Interviewer: The target is a MaoC family dehydratase N-terminal domain-containing protein from Bacillaceae.

Target sequence: MKVEITHHYKPFEIERGKIKTFAKVLGLKNPIYYSQEEAQQNGYRDVVTPPTFPTVIEYSNDRDLYQLFDRLQLHPEQVLHGEQSYEYLEEICAGDTITATLTVERVEEKRSMTFYYLKTVYRNQLNKLTVICRSTLIKIP

Starting binder: LLLSLKKLIVNPSPDDNKPTPMDFYIAMAYGMILKELPPSASPEESAAVIEAQAEDFQEAKGEGDKEILMRAFEAVLEEVEKLKQ

The two are predicted to dock like this:
């Protein structure tokens, strides 16, 4: 029986400046990423995070993915990233405090490879589910 | 972590942009930079952190899409420098 592995990330404060910088790096032009007024006119609470922002949260955390690799006894040079998905249930906006929990949902051994199916759930300061991310990691020999 | 991502799905997206694997790598690079930057980092401190991370990653990675990650780090560095002026 495999024991379920859970990894908790440290809370992350969503700052408007970090959203703006990320949006500019991505080349996004929609004012919902830059202007509070424009975002609110489009139905958002404040400037909204670009779609891949949960990955920013994950890699900026003190308890990053490499700590998970240690717990799984994985060497980073042996790990391929297969798929990545983001399913949004609520927007993440400037002013939010986001917490996240990663669960290893399934581990599958196939030939010489091991497939790790990861689910990361992000919640805001009201404990509302905002985005569910799924990643497939593949350990190779 | 090898940079092998081929399939990225976002549902729904706030606008009709179509995120690509590069958008994931840029997010990864930006997150890694934010993790190492002190809250009051000067432009010089920011550049030093970014360059050190890019060098360490390139040296440790051994293979894969080094060009892609270097492009992501360079893009993030350029924008961070503008905002700390």
């Amino acid at each position: 029986m495999k024991v379920e592995i859970t990894h908790h990330y440290k809370p992350f404060e969503i700052e408007r400046g970090k959203i703006k910088t990320f949006a500019k790096v991505l080349g996004l032009k929609n004012p919902i990423y830059y202007s509070q007024e424009e975002a609110q006119q489009n139905g958002y609470r404040d400037v909204v995070t670009p779609p891949t922002f949960p990955t920013v949260i994950e890699y900026s955390n003190d308890r990053d993915l490499y700590q998970l690799f240690d717990r799984l006894q994985l060497h980073p040079e042996q790990v391929l990233h297969g798929e990545q998905s983001y399913e949004y249930l609520e927007e993440i906006c400037a002013g939010d405090t986001i917490t996240a929990t990663l669960t290893v949902e399934r581990v599958e051994e196939k030939r010489s490879m091991t497939f790790y199916y990861l689910k990361t759930v992000y919640r805001n300061q009201l404990n509302k589910l905002t985005v569910i991310c799924r990643s497939t990691l593949i350990k190779i020999p | 972590l090898l940079l092998s991502l081929k399939k990225l799905i976002v549902n729904p997206s706030p606008d009709d942009n179509k995120p690509t694997p590069m958008d994931f790598y840029i997010a990864m690079a930006y997150g890694m930079i934010l993790k190492e930057l002190p809250p009051s980092a000067s432009p010089e401190e920011s550049a030093a952190v970014i360059e050190a991370q890019a060098e360490d990653f390139q040296e440790a990675k051994g293979e894969g899409d080094k060009e892609i990650l270097m492009r992501a780090f360079e893009a993030v560095l350029e924008e961070v420098e503008k905002l700390k002026q």

All structures and effects on binding here are computed estimates, untested by experiment.

Would the S4P/P14K variant be a stronger or a weaker candidate for binding the target?

Designer: Neither; it is predicted to be equivalent, so the parent sequence stays. The new loop lysine forms a salt bridge with target E91 and a hydrogen bond to the T49 backbone. Proline, however, cannot donate the hydrogen bond that serine makes to target H81. The gains and losses may cancel.

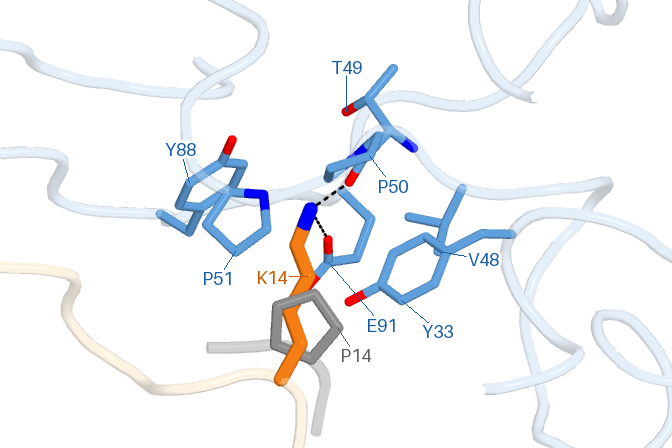
P14K is shown near target T49, P51, Y88 and E91, with the old side chain gray, the new one orange and target residues blue. The close-ups each come from a single predicted structure, whose polar contacts are dashed; the text follows the consensus of the predictions, so the two can differ.

Interviewer: I'm thinking about L1Y/L5Q/P19L/A27Q for the binder. Worth it?

Designer: Probably not; binding is predicted to fall sharply, and no reliable bound arrangement emerges. In the parent sequence, A27 on the first helix fits against target F22, T52 and T55, where glutamine may be too large. The loop substitutions also alter contact residues, so the cause is uncertain.

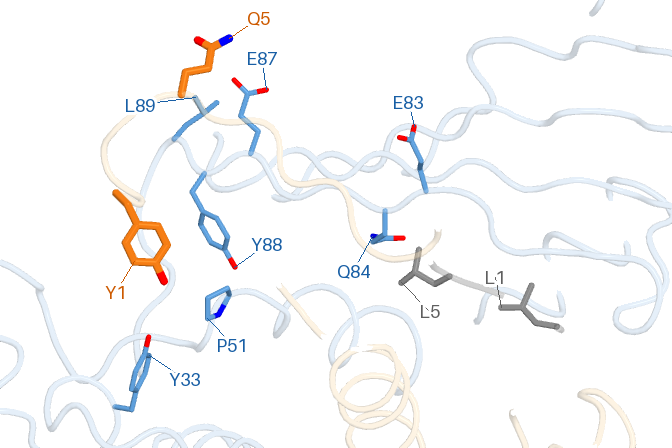
L1Y and L5Q are overlaid on the parent's pose, with target E83, Q84 and Y88 drawn.

Interviewer: Does I9V/G31D confer improved recognition of the target?

Designer: No, predicted recognition is far worse, and the binder cannot be placed with confidence. Its G31 lies on the first helix, just grazing target V56, Y59 and S60, so aspartate could force a charge into a tight space. Valine also shortens the strand side chain resting on target S85.

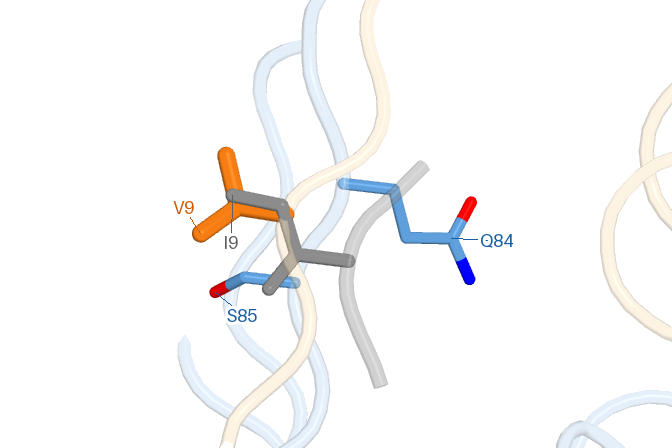
I9V is shown beside target Q84 and S85.

Interviewer: Would L5N/A27V/V76W/V80Q make a stronger or a weaker candidate?

Designer: Much weaker, by prediction, with no dependable structure to inspect. Branched valine may crowd alanine's site against target F22, while asparagine replaces a leucine lying along target H81, E83 and Q84. The larger third-helix residues near target T21 and V25 could also contribute.

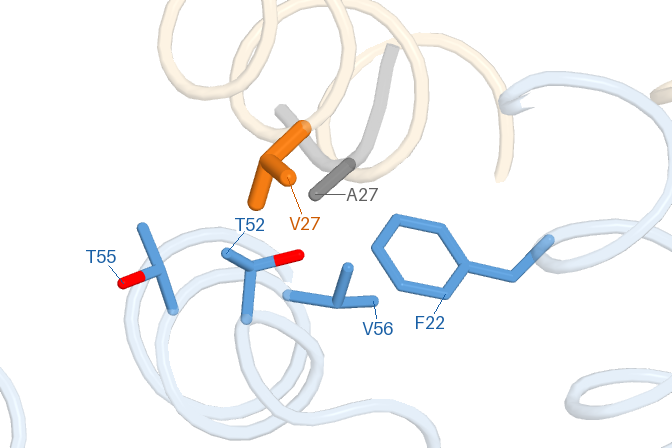
A27V is shown among target F22, T52, T55 and V56.

Interviewer: Is Y30P/L34F worth making?

Designer: Probably not; a large loss of binding is predicted, and the binder's placement becomes uncertain. Its Y30 contacts target K18, T21, F22 and V56, and its L34 also touches that lysine. Proline lacks the backbone hydrogen a helix needs, so it may distort this whole contact surface, though phenylalanine's effect is not separated.

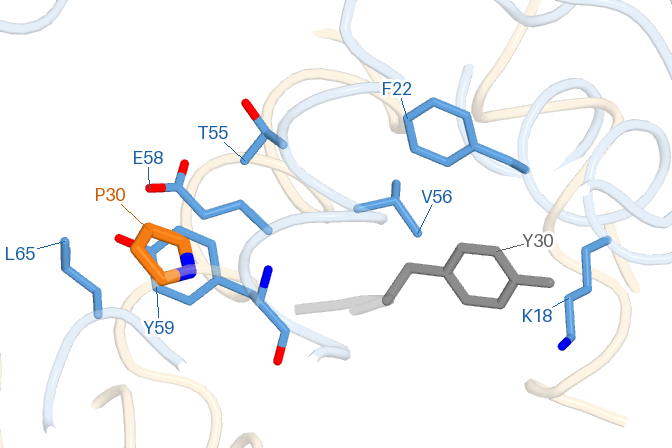
Y30P is overlaid on the parent's pose near target K18, F22 and V56.

Interviewer: Does K6E/E63T improve recognition?

Designer: Yes, predicted recognition improves greatly, and this becomes the parent sequence. Direct contacts don't explain it: binder loop position 6 only brushes target G82 before and after, and position 63, on the second helix, makes no lasting contact. Elsewhere, binder I50 and E51 now reach target T21, while binder I26 and V76 leave target V25. The altered charges may shift how the helices settle.

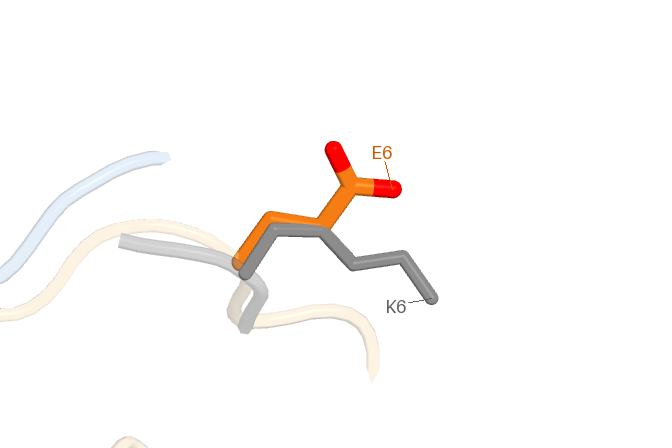
K6E is shown with no target residue close enough to draw.

Interviewer: Would P14W/Q58W be a stronger or a weaker candidate?

Designer: Far weaker, the prediction suggests. The loop tryptophan gains contacts with target Y33, P51 and Y88, but the one on the second helix loses glutamine's hydrogen bond to the target K24 backbone. Binder I50 and E51 also leave target T21. Disengaging that helix may outweigh the added aromatic packing.

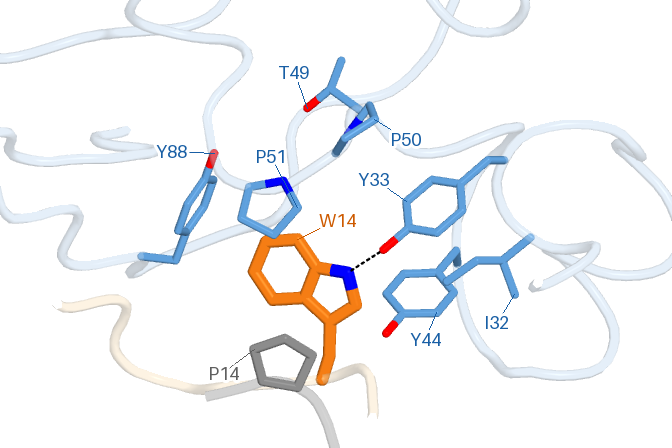
P14W is shown near target Y33, P51 and Y88.

Interviewer: How about N11D/F24L? Worth it?

Designer: Not for binding; little change is expected. Aspartate keeps the strand's backbone hydrogen bonds to target Y86 and Y88 but loses asparagine's contact with E87. On the first helix, leucine preserves phenylalanine's packing against target T55, H81 and Q84 and adds Y86, suggesting that this site needs no aromatic ring.

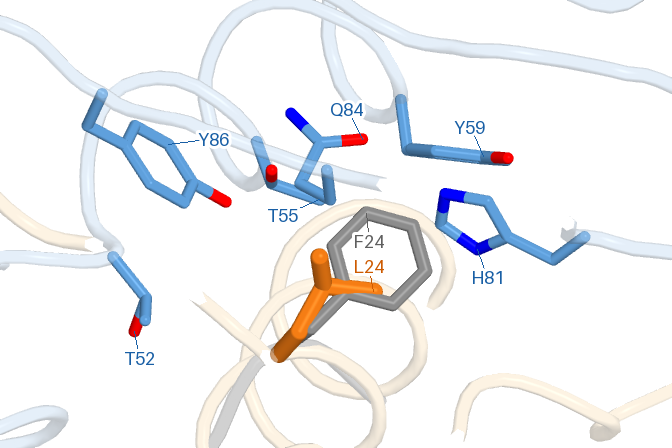
F24L is shown among target T55, H81, Q84 and Y86.

Interviewer: Does N17Y/I50M confer better recognition?

Designer: No; modeled recognition is essentially unaffected. The loop tyrosine retains target L28 and adds P51, while methionine on the second helix retains target T21 and adds V25. Both sites seem to have room for longer side chains, but the extra contact brings no evident benefit.

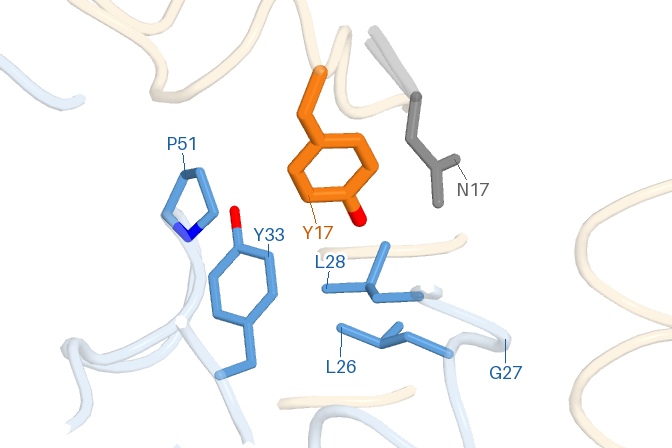
N17Y is shown near target L28 and P51.

Interviewer: Would K7N/Y30V bind more strongly or more weakly?

Designer: Neither; predicted binding is about the same. Asparagine gives up the strand lysine's salt bridge to target E83 and backbone bond to Q84. Valine loses tyrosine's contacts with target K18 and T21 but still meets F22 and V56. That hydrophobic contact may be all this helix position needs.

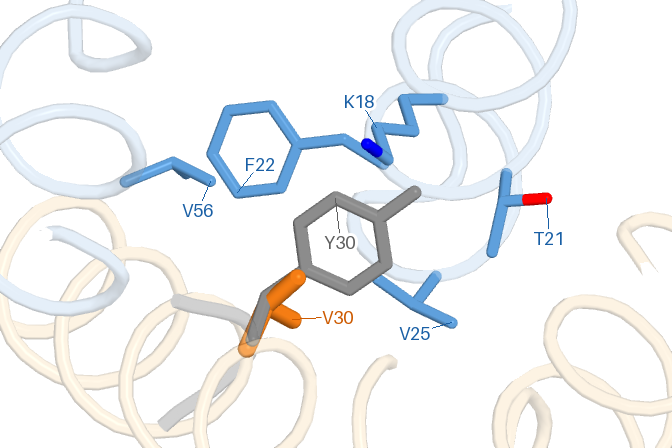
Y30V is shown with target K18, T21, F22 and V56.

Interviewer: I'm considering L2S/I9V/G31A/K35S. Is it worthwhile?

Designer: Probably not; binding is expected to drop steeply. Serine at binder position 2 loses leucine's hold on target E77, V79 and L80, and serine at 35 largely withdraws from target S60 and N61. Valine keeps the strand contacts, and alanine adds packing against target V56 and Y59. A loosened N-terminal loop is one plausible cause.

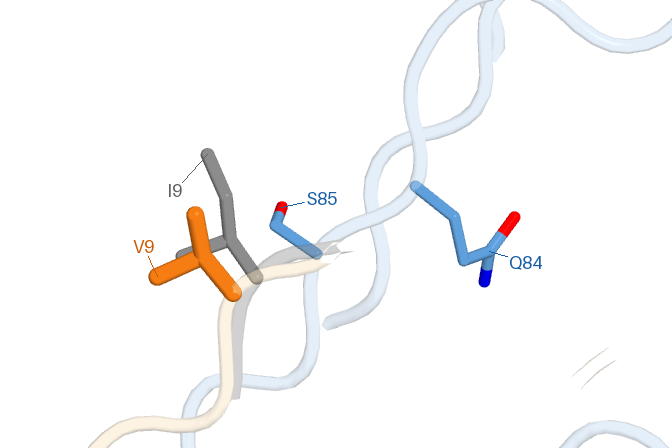
I9V is shown next to target Q84 and S85.

Interviewer: Does N11L/P19V improve recognition of the target?

Designer: No, computed recognition is much worse. Leucine keeps the strand pairing but cannot make asparagine's hydrogen bond to target E87, and valine still touches target P51. Since the N11D variant tolerates losing that bond, these contacts explain little. Proline's rigidity may help shape the binder's loop.

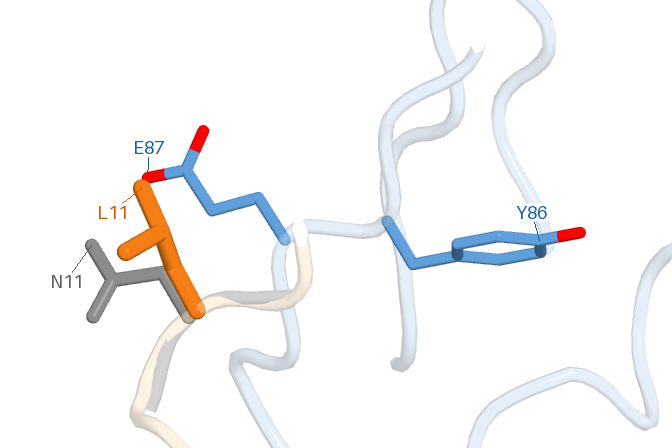
N11L is shown beside target Y86 and E87.

Interviewer: Would L5Q/I9S/Y25T/F57T be a stronger or a weaker candidate?

Designer: Much weaker, according to the prediction. Binder position 5 disengages from target H81, E83 and Q84, position 9 stops packing against target S85, and position 57 leaves target V25. Position 25 has little contact to lose. Serine still makes the strand's backbone bonds, so the loss of nonpolar bulk at several sites may be responsible.

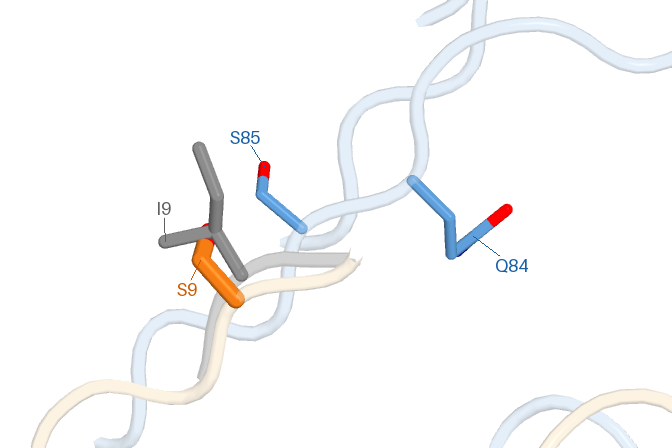
I9S is shown beside target Q84 and S85.

Interviewer: What about N11E/P19D? Worth trying?

Designer: Probably not; a large fall in binding is predicted. The binder shifts, with position 11 losing its pairing to target Y86 and Y88 and position 19 leaving target P51. Repulsion from target E87 is conceivable, but the N11D variant tolerates an acid there, so replacing the loop proline with a charge may matter more.

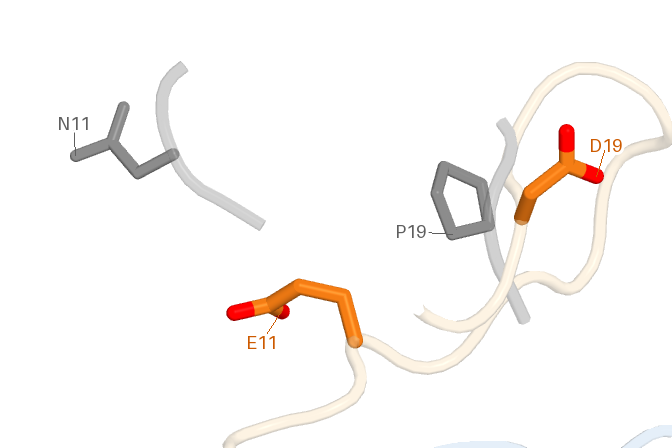
N11E and P19D are shown with the old binder overlaid on the new pose and no target residue close enough to draw.

Interviewer: Does L2T/S4Q give better recognition?

Designer: No, predicted recognition worsens greatly. In the N-terminal loop, threonine keeps backbone bonding but loses leucine's packing against target E77 and V79. Glutamine loses serine's hydrogen bond to target H81. The S4P variant loses that bond without an overall penalty, which tentatively points to the missing leucine.

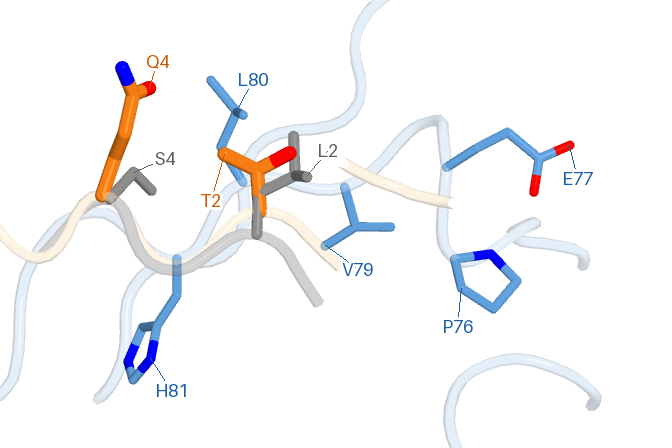
L2T and S4Q are shown along target E77, V79, L80 and H81.

Interviewer: Would V10F/F24Q/I50Y/F57D be stronger or weaker?

Designer: Far weaker in predicted binding, and no trustworthy complex emerges. Phenylalanine may crowd the space binder V10 fills between target P51, Y86 and Y88, and tyrosine adds bulk by target T21. Glutamine and aspartate put polar groups where phenylalanines meet target T55 and V25, respectively. Any of these could contribute.

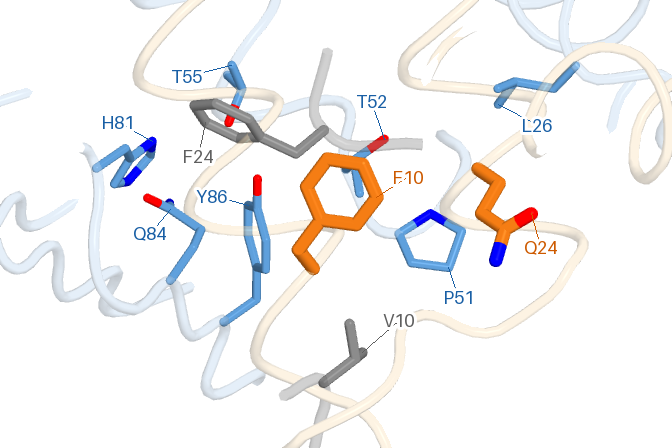
F24Q and V10F are overlaid on the parent's pose near target P51, T55, H81 and Y86.

Interviewer: Is L1V/I9V worth a try?

Designer: Probably not; binding is predicted to decline sharply. Valine at binder position 1 loses leucine's packing against target F69 and V79, and the second helix leaves target T21. Position 9 keeps its contacts. Still, every variant containing I9V fares badly, so isoleucine's extra carbon may matter, although no variant isolates it.

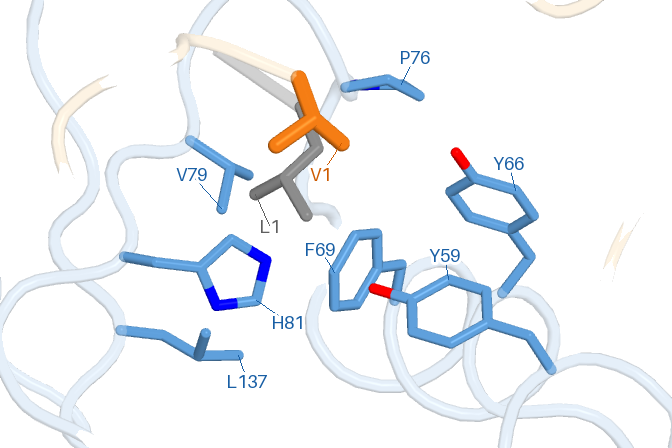
L1V is shown near target F69, P76 and V79.

Interviewer: Does L1G/S4N/P12G/Y25L confer improved recognition?

Designer: Yes, predicted recognition improves, and this becomes the parent sequence. Glycine at position 1 bonds to the backbone of target E77 instead of P76, and binder L2 now nestles against target Y66, F69 and P76. Removing the first leucine may let its neighbor take over that hydrophobic patch. Asparagine preserves serine's contacts with target L80 and H81, while binder positions 12 and 25 make little contact before or after. No single substitution can take the credit.

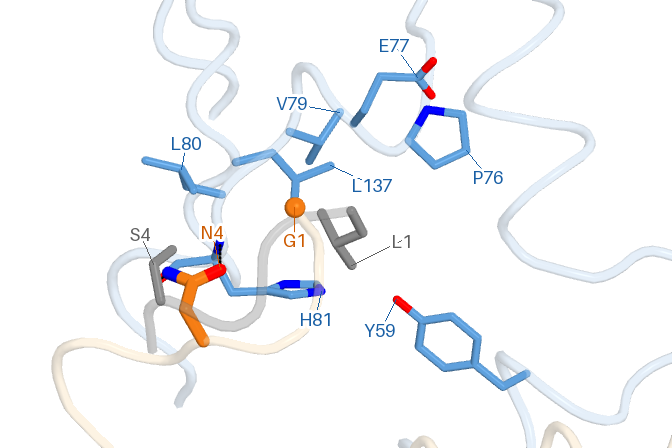
L1G and S4N are shown near target P76, E77, L80 and H81.

Interviewer: Which design is best overall?

Designer: The one carrying L1G/S4N/K6E/P12G/Y25L/E63T. It is predicted to bind far better than the starting binder, with a confidently modeled interface.

Its sequence is: GLLNLEKLIVNGSPDDNKPTPMDFLIAMAYGMILKELPPSASPEESAAVIEAQAEDFQEAKGTGDKEILMRAFEAVLEEVEKLKQ

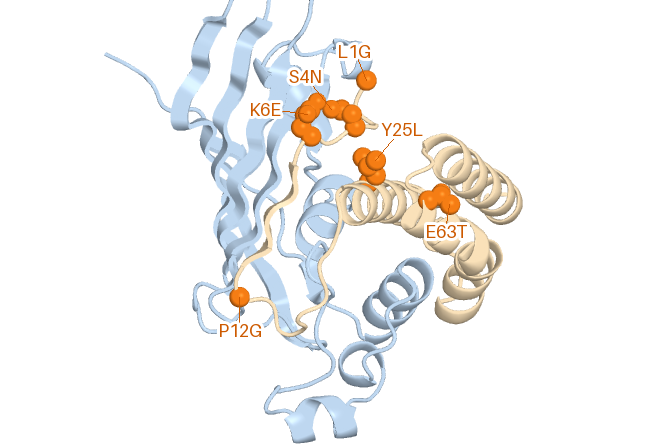
The final complex is shown with the target pale blue, the binder pale orange and side chains that differ from the start as orange spheres.

Interviewer: What does this target want from a binder?

Designer: The predictions favor an extended segment pairing backbone to backbone along target V79 to Y88, supported by nonpolar side chains. That means leucine at binder position 2 for the patch around target F69, leucine at 5, isoleucine at 9 and valine at 10. Serine or asparagine at binder position 4 supplies a hydrogen bond, and proline is favored at 19, beside target P51.

On the binder's first helix, they favor hydrophobic residues at 24 and 30, not necessarily aromatic, with alanine at 27 and glycine at 31 where the target comes close. On the second, they favor nonpolar residues at 50 and 57 against target T21 and V25, with binder E51 and Q58 hydrogen bonding to target T21 and K24.

They disfavor making the nonpolar anchors polar, enlarging the small helix residues, putting proline mid-helix or replacing binder P19. Added contacts alone don't guarantee a predicted gain. Because the substitutions come in groups, each preference for a single position remains an inference.